Recognition of a pseudomurein-binding repeat protein by a helical minibinder

The surface covered by this 93-residue minibinder combined a helix near the target's amino terminus, neighbouring strands and loops, and the end of a later helix. The target was a pseudomurein-binding repeat containing protein from Methanobacteriales, possibly just one domain of it.

Target sequence: MYIVIAHMEEAGDRVTGFMKSEGRLPNYVNCLCYDTLEVDHNIVDQNVTMPQFLYMATALLGSNGSVEIRDVNPASSPLDHMVSGQILESEYRSMAQNIKNFIESNGKAPNYANSSLGKIPFDMLIYIYARIYSFMGSYHMPPEHINIGFLQEDDSIEQV

Starting binder: SEKTLEEWLQEMAELHQKLLDMLEKAKAGEKVDPTEAVSTYRRAVRALTKGHGGEHTDEFKATLKEIHKALVEILKAAGVEPNSLYASMSSNQ

This is the structural model for those sequences.
Amino acid sequence: MYIVIAHMEEAGDRVTGFMKSEGRLPNYVNCLCYDTLEVDHNIVDQNVTMPQFLYMATALLGSNGSVEIRDVNPASSPLDHMVSGQILESEYRSMAQNIKNFIESNGKAPNYANSSLGKIPFDMLIYIYARIYSFMGSYHMPPEHINIGFLQEDDSIEQV
Amino acid sequence: SEKTLEEWLQEMAELHQKLLDMLEKAKAGEKVDPTEAVSTYRRAVRALTKGHGGEHTDEFKATLKEIHKALVEILKAAGVEPNSLYASMSSNQ
């Protein structure tokens, strides 16, 4: 099963919307995927977990086309603290590479990612990458930064 | 100023037709920009999704297959690996 950016942008919208309205992570998100990368492929609905969502989101930022969906175990002991500030595009791309590599090496989601703001917990990583893809779906360009924590601005628009 | 479902489906139809026009040009040997084709595809998929209220019905999937086939045929005619352009050009047209 493979995902491409157009369907990751929809998944990002769904996760962002759920988290804004419910104040928690969804258990899973429905994604449209392809069963093969061949011309004669089928479109398949796939319910993916938040660990799987994080892998796909981080791996696709570094990809030139598609990412194969894989099993990803839950984070063992996710951090439970808040971090606030701004993450620039160069940093969320670098973080994405580190998260992707961690998942590929360990078969599970990280408890946190290191950043210029300190350790960013797994739940906040989901919200960061969901908003990045939601922004790209709306504006057809990557956000220059993502605001996190107690910042009250609309961080998906960056000063619309 | 939020678009209605009907307005989204109208936008999807226009973007789908734009892809079909690009395909006709490519089949006729005219130069077609693969990056523009991918951008048009991504916009069409978003409009289709919005026009169906986010519901992945059989009609939605059938239309999505037609839009996707048009993109793949354009990229083949342009000599470009279809996969290499799906994701990488999200920001810069």
């Amino acid at each position: 099963m493979y995902i491409v950016i157009a369907h990751m942008e929809e998944a990002g919208d769904r996760v962002t919307g759920f988290m804004k309205s419910e104040g928690r992570l969804p258990n899973y998100v429905n994604c449209l995927c392809y069963d093969t990368l061949e011309v004669d492929h089928n479109i398949v609905d796939q319910n993916v977990t938040m660990p799987q969502f994080l892998y796909m989101a981080t791996a696709l930022l570094g990809s030139n086309g598609s990412v194969e969906i894989r099993d990803v175990n839950p984070a063992s002991s996710p951090l439970d603290h808040m971090v606030s500030g701004q993450i620039l595009e160069s940093e969320y791309r670098s973080m994405a590479q580190n998260i992707k590599n961690f998942i590929e090496s360990n078969g599970k989601a990280p408890n946190y990612a290191n950043s210029s703001l300190g350790k960013i917990p797994f739940d906040m990583l989901i919200y960061i990458y969901a908003r990045i893809y939601s922004f790209m779906g709306s504006y057809h360009m990557p956000p220059e930064h993502i605001n996190i924590g107690f910042l009250q601005e609309d961080d998906s628009i960056e000063q619309v | 100023s939020e678009k209605t479902l009907e307005e989204w489906l109208q936008e999807m139809a226009e973007l789908h037709q734009k892809l079909l026009d690009m395909l006709e040009k490519a089949k006729a040997g005219e130069k077609v920009d693969p990056t523009e084709a991918v951008s048009t595809y991504r916009r069409a998929v978003r409009a289709l999704t919005k026009g169906h209220g986010g519901e992945h019905t059989d009609e939605f999937k059938a239309t999505l297959k037609e839009i996707h086939k048009a993109l793949v045929e354009i990229l083949k005619a342009a000599g470009v690996e279809p996969n290499s352009l799906y994701a990488s050009m999200s920001s810069n047209q």

The binder's second helix lay along target residues Ile5 to Asp13 and reached Gly137, Ser138 and His140. Its third helix crossed the target's Leu32, Tyr34, His41 and Ile43, and its tail approached Val4 and Gly65. All structures and binding effects here were model predictions, and experiments might show otherwise. Each round mutated the parent, the best binder up to that point.

1. H56R+N83F was predicted to be beneficial and became the parent. In the loop between the binder's second and third helices, His56 had hydrogen-bonded to the target's Glu10, Arg14, Asn30 and Asp45. Arginine kept hold of Asn30 and formed a salt bridge with Glu10, despite the like charge of Arg14 nearby. In the tail, Phe83 packed against the target's Tyr34, Leu37 and His41, where asparagine had made only glancing contacts. Either charge pairing or added nonpolar contact could have supplied the gain.

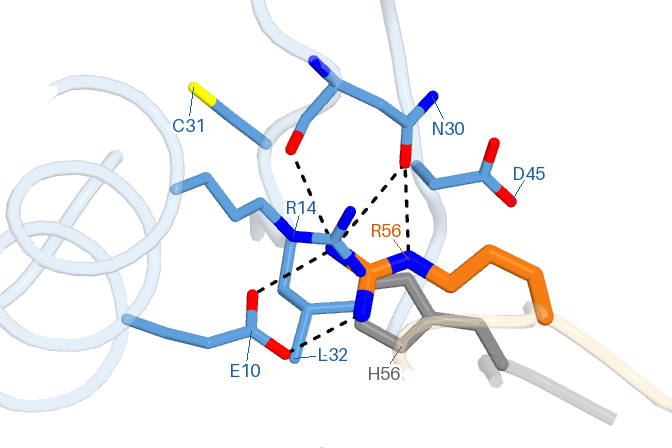
H56R beside target Glu10, Arg14, Asn30 and Leu32, with the old side chain gray, the new one orange and target residues blue. In every panel, a dashed line is a polar contact in that particular model; a bond that most other predictions lack is treated as absent in the text.

2. R56N+V72M was expected to hurt badly, and the parent was kept. No reliable binding arrangement emerged. Short, neutral asparagine could not reproduce the salt bridge to target Glu10, a plausible cause, although methionine also added bulk where the third helix had grazed target His41.

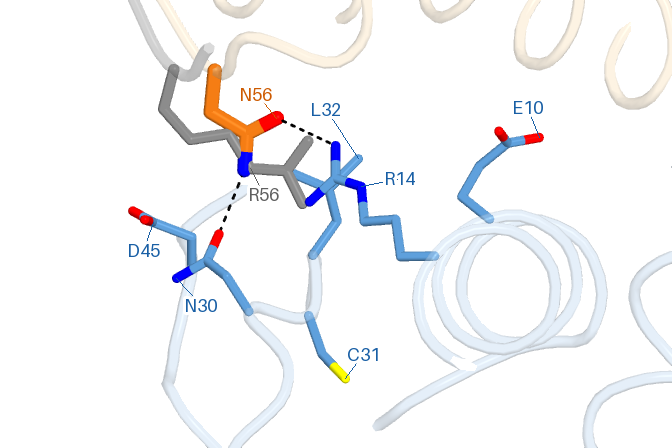
R56N near target Glu10, Arg14, Asn30 and Leu32.

3. R46Y+S91P was expected to help and was carried forward. On the second helix, Arg46 had formed a salt bridge with target Asp13 and contacted Gly137 and Ser138. Tyrosine packed against all of these and Glu9, and hydrogen-bonded to Asp13, Ser134 and Ser138. A flat ring with a hydroxyl seemed well suited to this shallow, polar patch. Pro91 may also have contributed, resting on target Met136 where serine had found no lasting partner.

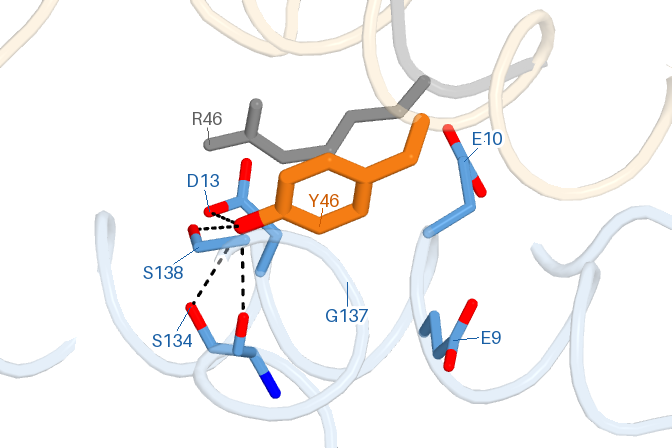
R46Y among target Glu9, Asp13, Ser134, Gly137 and Ser138.

4. G54Y+P82F was predicted to be deleterious and was dropped. In the connecting loop, Tyr54 kept glycine's backbone hydrogen bond to target Arg14 and added contacts with Asp13 and Arg14. In the tail, Phe82 traded proline's packing on target Leu37, Glu38 and Val39 for His41. The binder's Tyr46 lost some contacts too. Glycine and proline both shape backbones, so altered loop geometry may have outweighed the new packing.

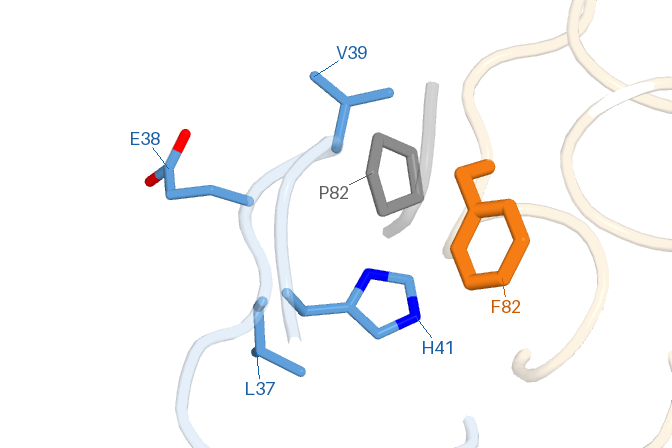
P82F beside target Leu37, Glu38, Val39 and His41.

5. For R43Y+Y86F, the predicted effect was strongly deleterious, so the parent stood. Arg43, on the binder's second helix, had packed against and hydrogen-bonded to target His140, which tyrosine only brushed. In the tail, Phe86 preserved tyrosine's packing on target Val4 and Tyr34 and added Gly65. The weakened His140 contact was the more visible loss, though the missing hydroxyl at 86 could not be excluded.

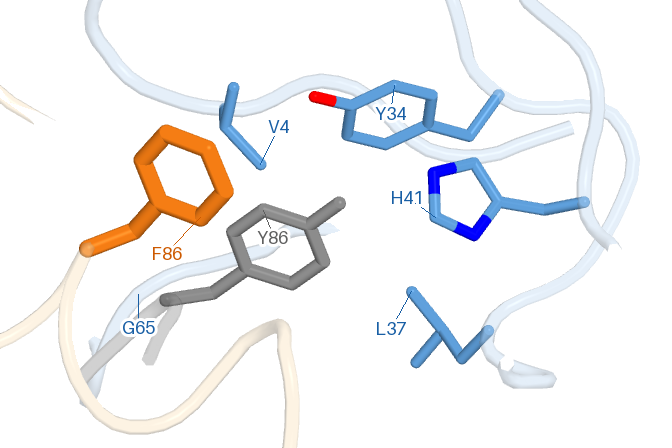
Y86F near target Val4, Tyr34 and Gly65.

6. R43I+N92A was also expected to hurt greatly and was discarded. Isoleucine still packed on target His140 but could not hydrogen-bond to it. Near the binder's end, alanine gave up the hydrogen bonds from Asn92 to the target's Leu61 backbone and Arg93. Both mutations removed polar groups, and their costs could not be separated.

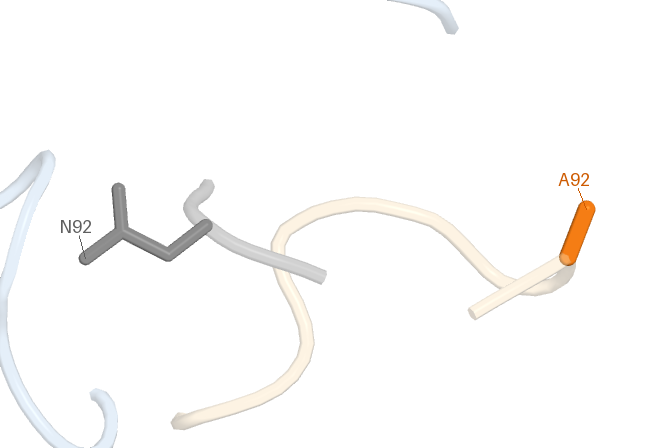
N92A, with the old binder laid onto the new pose and no target residue close enough to draw.

7. H68R+M89Y+P91R was predicted to be severely deleterious and was not retained. The complex could no longer be placed with confidence. On the third helix, His68 had hydrogen-bonded to target His41 and packed on Ile43, a site that may favor a compact ring over a long cation. However, the tail also gained bulky residues in place of Met89, near target Ile5, and Pro91, on target Met136.

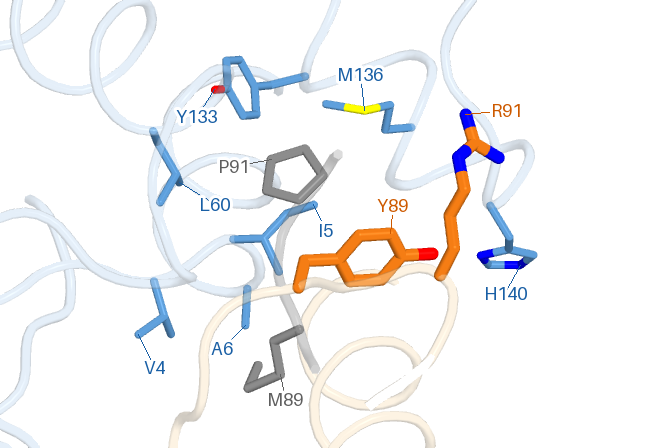
M89Y+P91R laid onto the parent's pose, near target Ile5, Tyr133, Met136 and His140.

8. R56P+H68K was expected to hurt severely, leaving the parent in place. Again the binding geometry was uncertain. Proline lacked the reach and hydrogen-bond donors with which Arg56 had engaged target Glu10 and Asn30, while lysine removed the ring beside target His41 and Ile43. The result echoed rounds 2 and 7 without isolating either position.

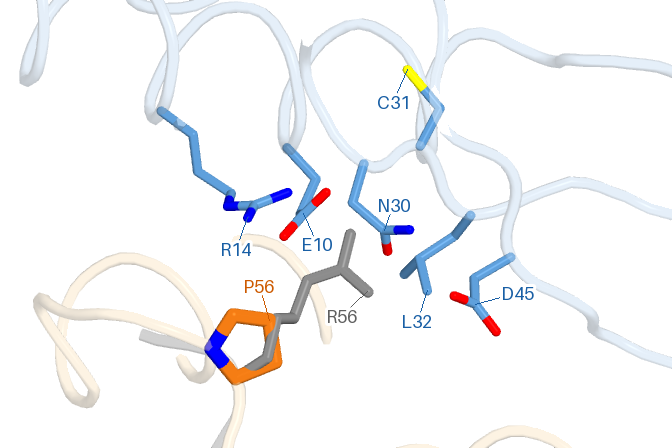
R56P laid onto the parent's pose, beside target Glu10, Arg14, Asn30 and Leu32.

9. R43Y+M89Y+S90G was predicted to be deleterious and was set aside. Tyr89 packed on the target's Ile5, Met136 and Pro142, far more contact than methionine had made, and Gly90 skimmed the surface where serine had been unengaged. But the binder's Tyr43 lost target His140, and its Tyr46 lost Asp13 and Glu9. Extra tail packing apparently could not repay a loosened second helix.

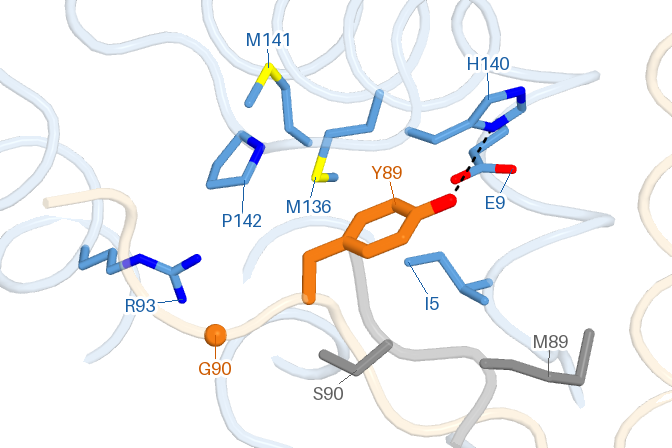
M89Y+S90G near target Ile5, Met136 and Pro142, with the old binder laid onto the new pose.

10. Y86D+M89L was expected to hurt, and the parent remained. Asp86 still touched target Val4 and reached Gly65, but lost tyrosine's packing on Tyr34. Leu89 gave up methionine's faint contact with target Ile5. Replacing a ring with a small carboxylate beside nonpolar side chains was the likelier cost.

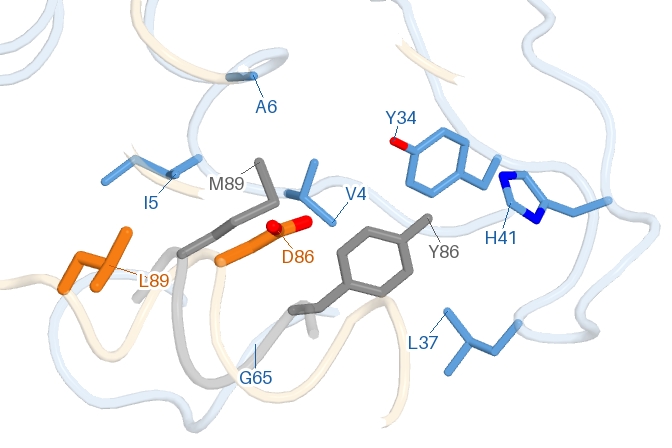
Y86D+M89L near target Val4, Ile5, Tyr34 and Gly65.

11. A strongly deleterious effect was predicted for K76E+P91N, which was rejected. On the third helix, glutamate packed on target Val39 as lysine had, but put negative charge near an acidic loop bearing Glu38 and Asp40. Asn91 lost proline's contact with target Met136. Repulsion, a looser tail or both could have been responsible.

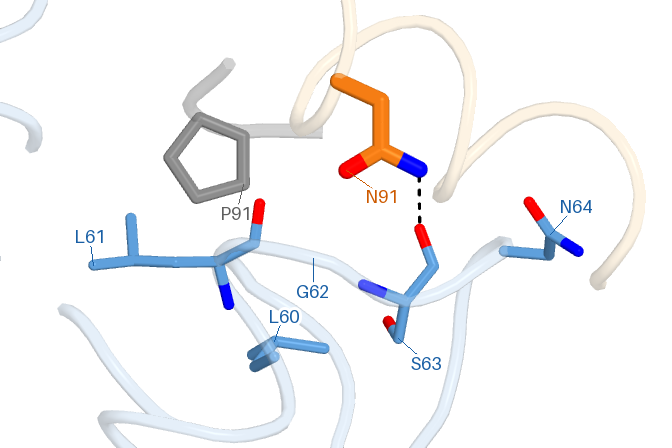
P91N near target Leu60 to Asn64, with the old binder laid onto the new pose.

12. F60Y+Y86M was expected to hurt considerably and went no further. On the third helix, Tyr60 packed on target Leu32, which phenylalanine had only grazed. Met86 retained tyrosine's contacts with target Val4 and Tyr34, and the tail gained backbone hydrogen bonds to Asn64 and Gly65. These contacts did not explain the large decline.

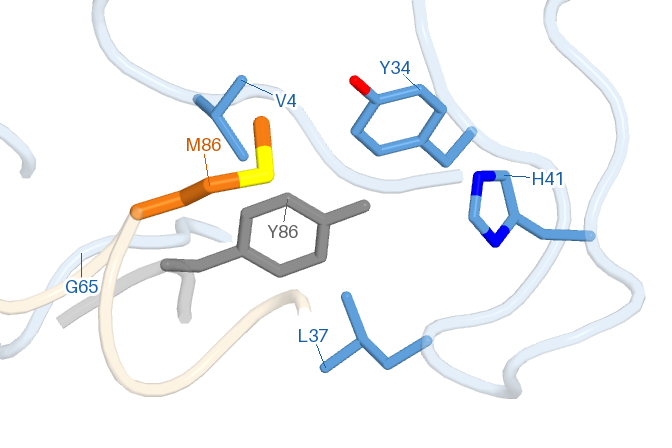
Y86M beside target Val4, Tyr34 and Gly65.

13. V45I+F60M was predicted to be deleterious and was not adopted. On the second helix, the larger Ile45 packed on target Ala6 instead of Glu10. Met60 lost phenylalanine's light contact with target Glu10 and Leu32, and the binder's Tyr46 lost its hydrogen bond to the Ser134 backbone. Even conservative replacements may have disturbed the seating of the helices.

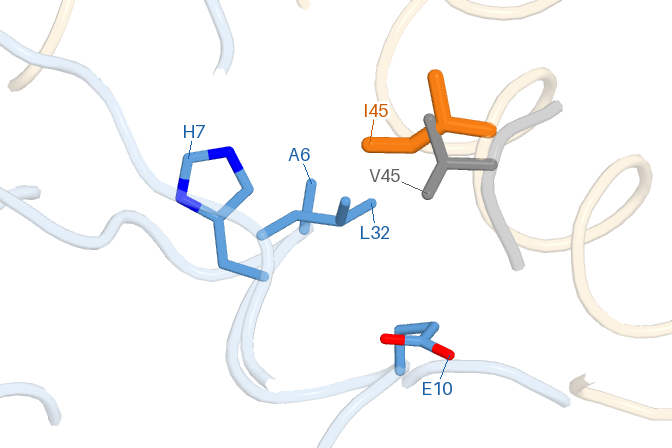
V45I among target Ala6, His7, Glu10 and Leu32.

14. Y46N+T49V was expected to hurt substantially, so the parent was unchanged. Asn46 hydrogen-bonded to target Glu9 and touched Gly137, but lost tyrosine's bonds to Asp13, Ser134 and Ser138. A turn along the helix, valine still packed on target Glu10 but lacked threonine's hydroxyl to bond with it. The binder shifted, consistent with the loss of polar anchors.

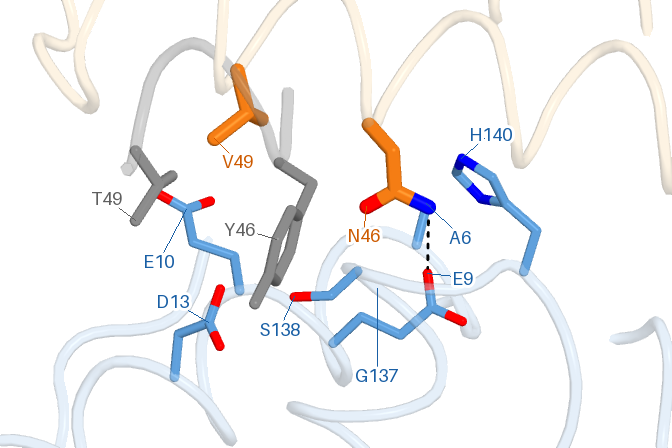
Y46N+T49V facing target Glu9, Glu10, Asp13, Gly137 and Ser138.

15. E81K+F83N+M89S was predicted to be beneficial and became the new parent. These tail residues made only marginal contacts: Lys81 with target Val39, where glutamate had made none; Asn83 with Leu37, much like phenylalanine; and Ser89 with Ser63 and Ser66 instead of Ile5. The binder shifted, its Tyr41 gaining a hydrogen bond to target His7 and its Tyr86 backbone one to Ser66. Charge reversal near the acidic loop may have helped, and Phe83 appeared dispensable. Packing of binder Val45 on Glu10 and Thr49 on Arg14 disappeared, as in several rejected variants, so those losses alone probably did not explain the earlier declines.

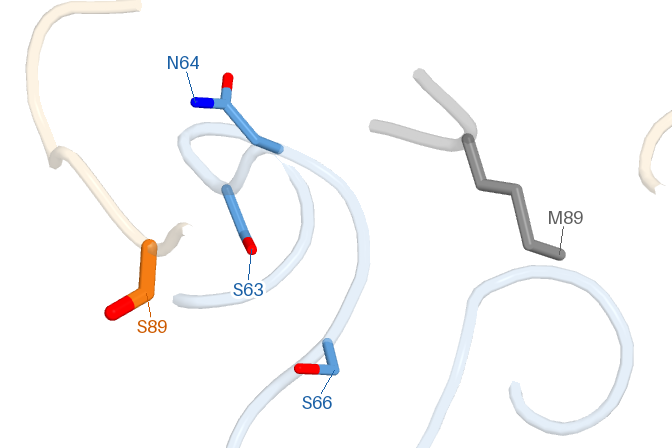
M89S near target Ser63, Asn64 and Ser66, with the old binder laid onto the new pose.

16. Y46V+L71P was predicted to be strongly deleterious and was discarded. Valine kept packing on target Glu9 and Gly137 but made none of tyrosine's hydrogen bonds. Proline lost leucine's slight contact with target Tyr34 and may have distorted the third helix. The binder moved, and its Tyr41 left target Ala6 and His7.

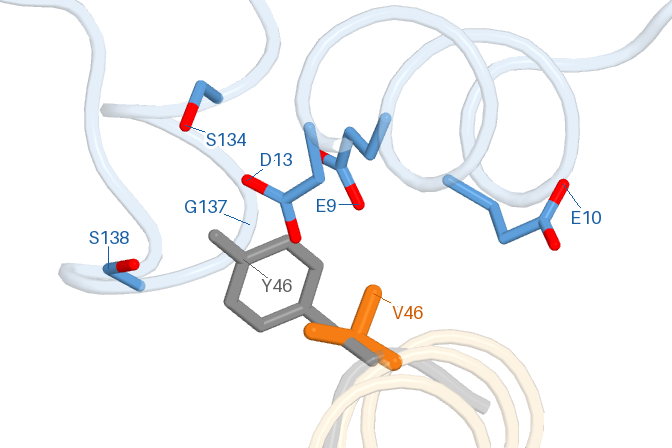
Y46V among target Glu9, Asp13, Ser134, Gly137 and Ser138.

The best design was that of round 15, which differed from the start by R46Y+H56R+E81K+M89S+S91P. It was predicted to be far better, with a confidently modelled interface.

Final binder: SEKTLEEWLQEMAELHQKLLDMLEKAKAGEKVDPTEAVSTYRRAVYALTKGHGGERTDEFKATLKEIHKALVEILKAAGVKPNSLYASSSPNQ

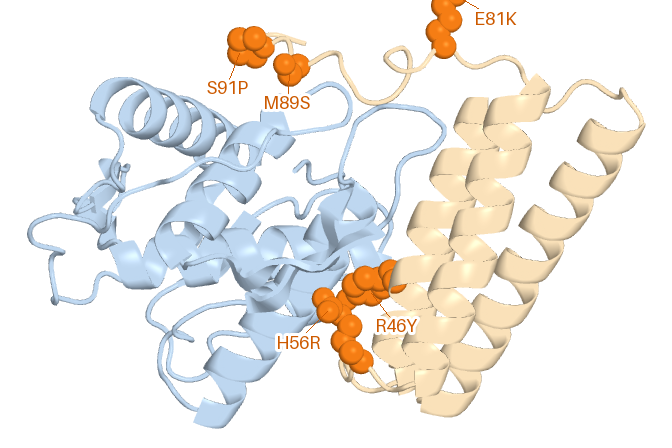
The final complex, with the target pale blue, the binder pale orange and side chains that differ from the start as orange spheres.

Since mutations always came in groups, the preferences at single positions remained inferences. The predictions favored a hydroxyl-bearing ring at binder position 46, spanning target Asp13, Ser134 and Ser138, and a long cation at 56, reaching Glu10 and Asn30. Positive side chains also suited the acidic surface elsewhere, with binder Arg42, Lys50 and Lys76 pairing with target Glu9, Asp13 and Asp40, respectively. The predictions supported keeping binder Arg43 against target His140, Thr49 against Glu10, and His68 against His41 and Ile43. Nonpolar binder residues Phe60 and Leu64 covered target Leu32, while Tyr41 lay on Ala6 and His7, and Tyr86 on Val4 and Tyr34. Disfavored designs had short side chains at 46 or 56, long cations at 68, added negative charge near the acidic loop, or proline within the third helix. Bulky additions to the loops offered no dependable predicted gain, especially when the second helix lost contacts in exchange.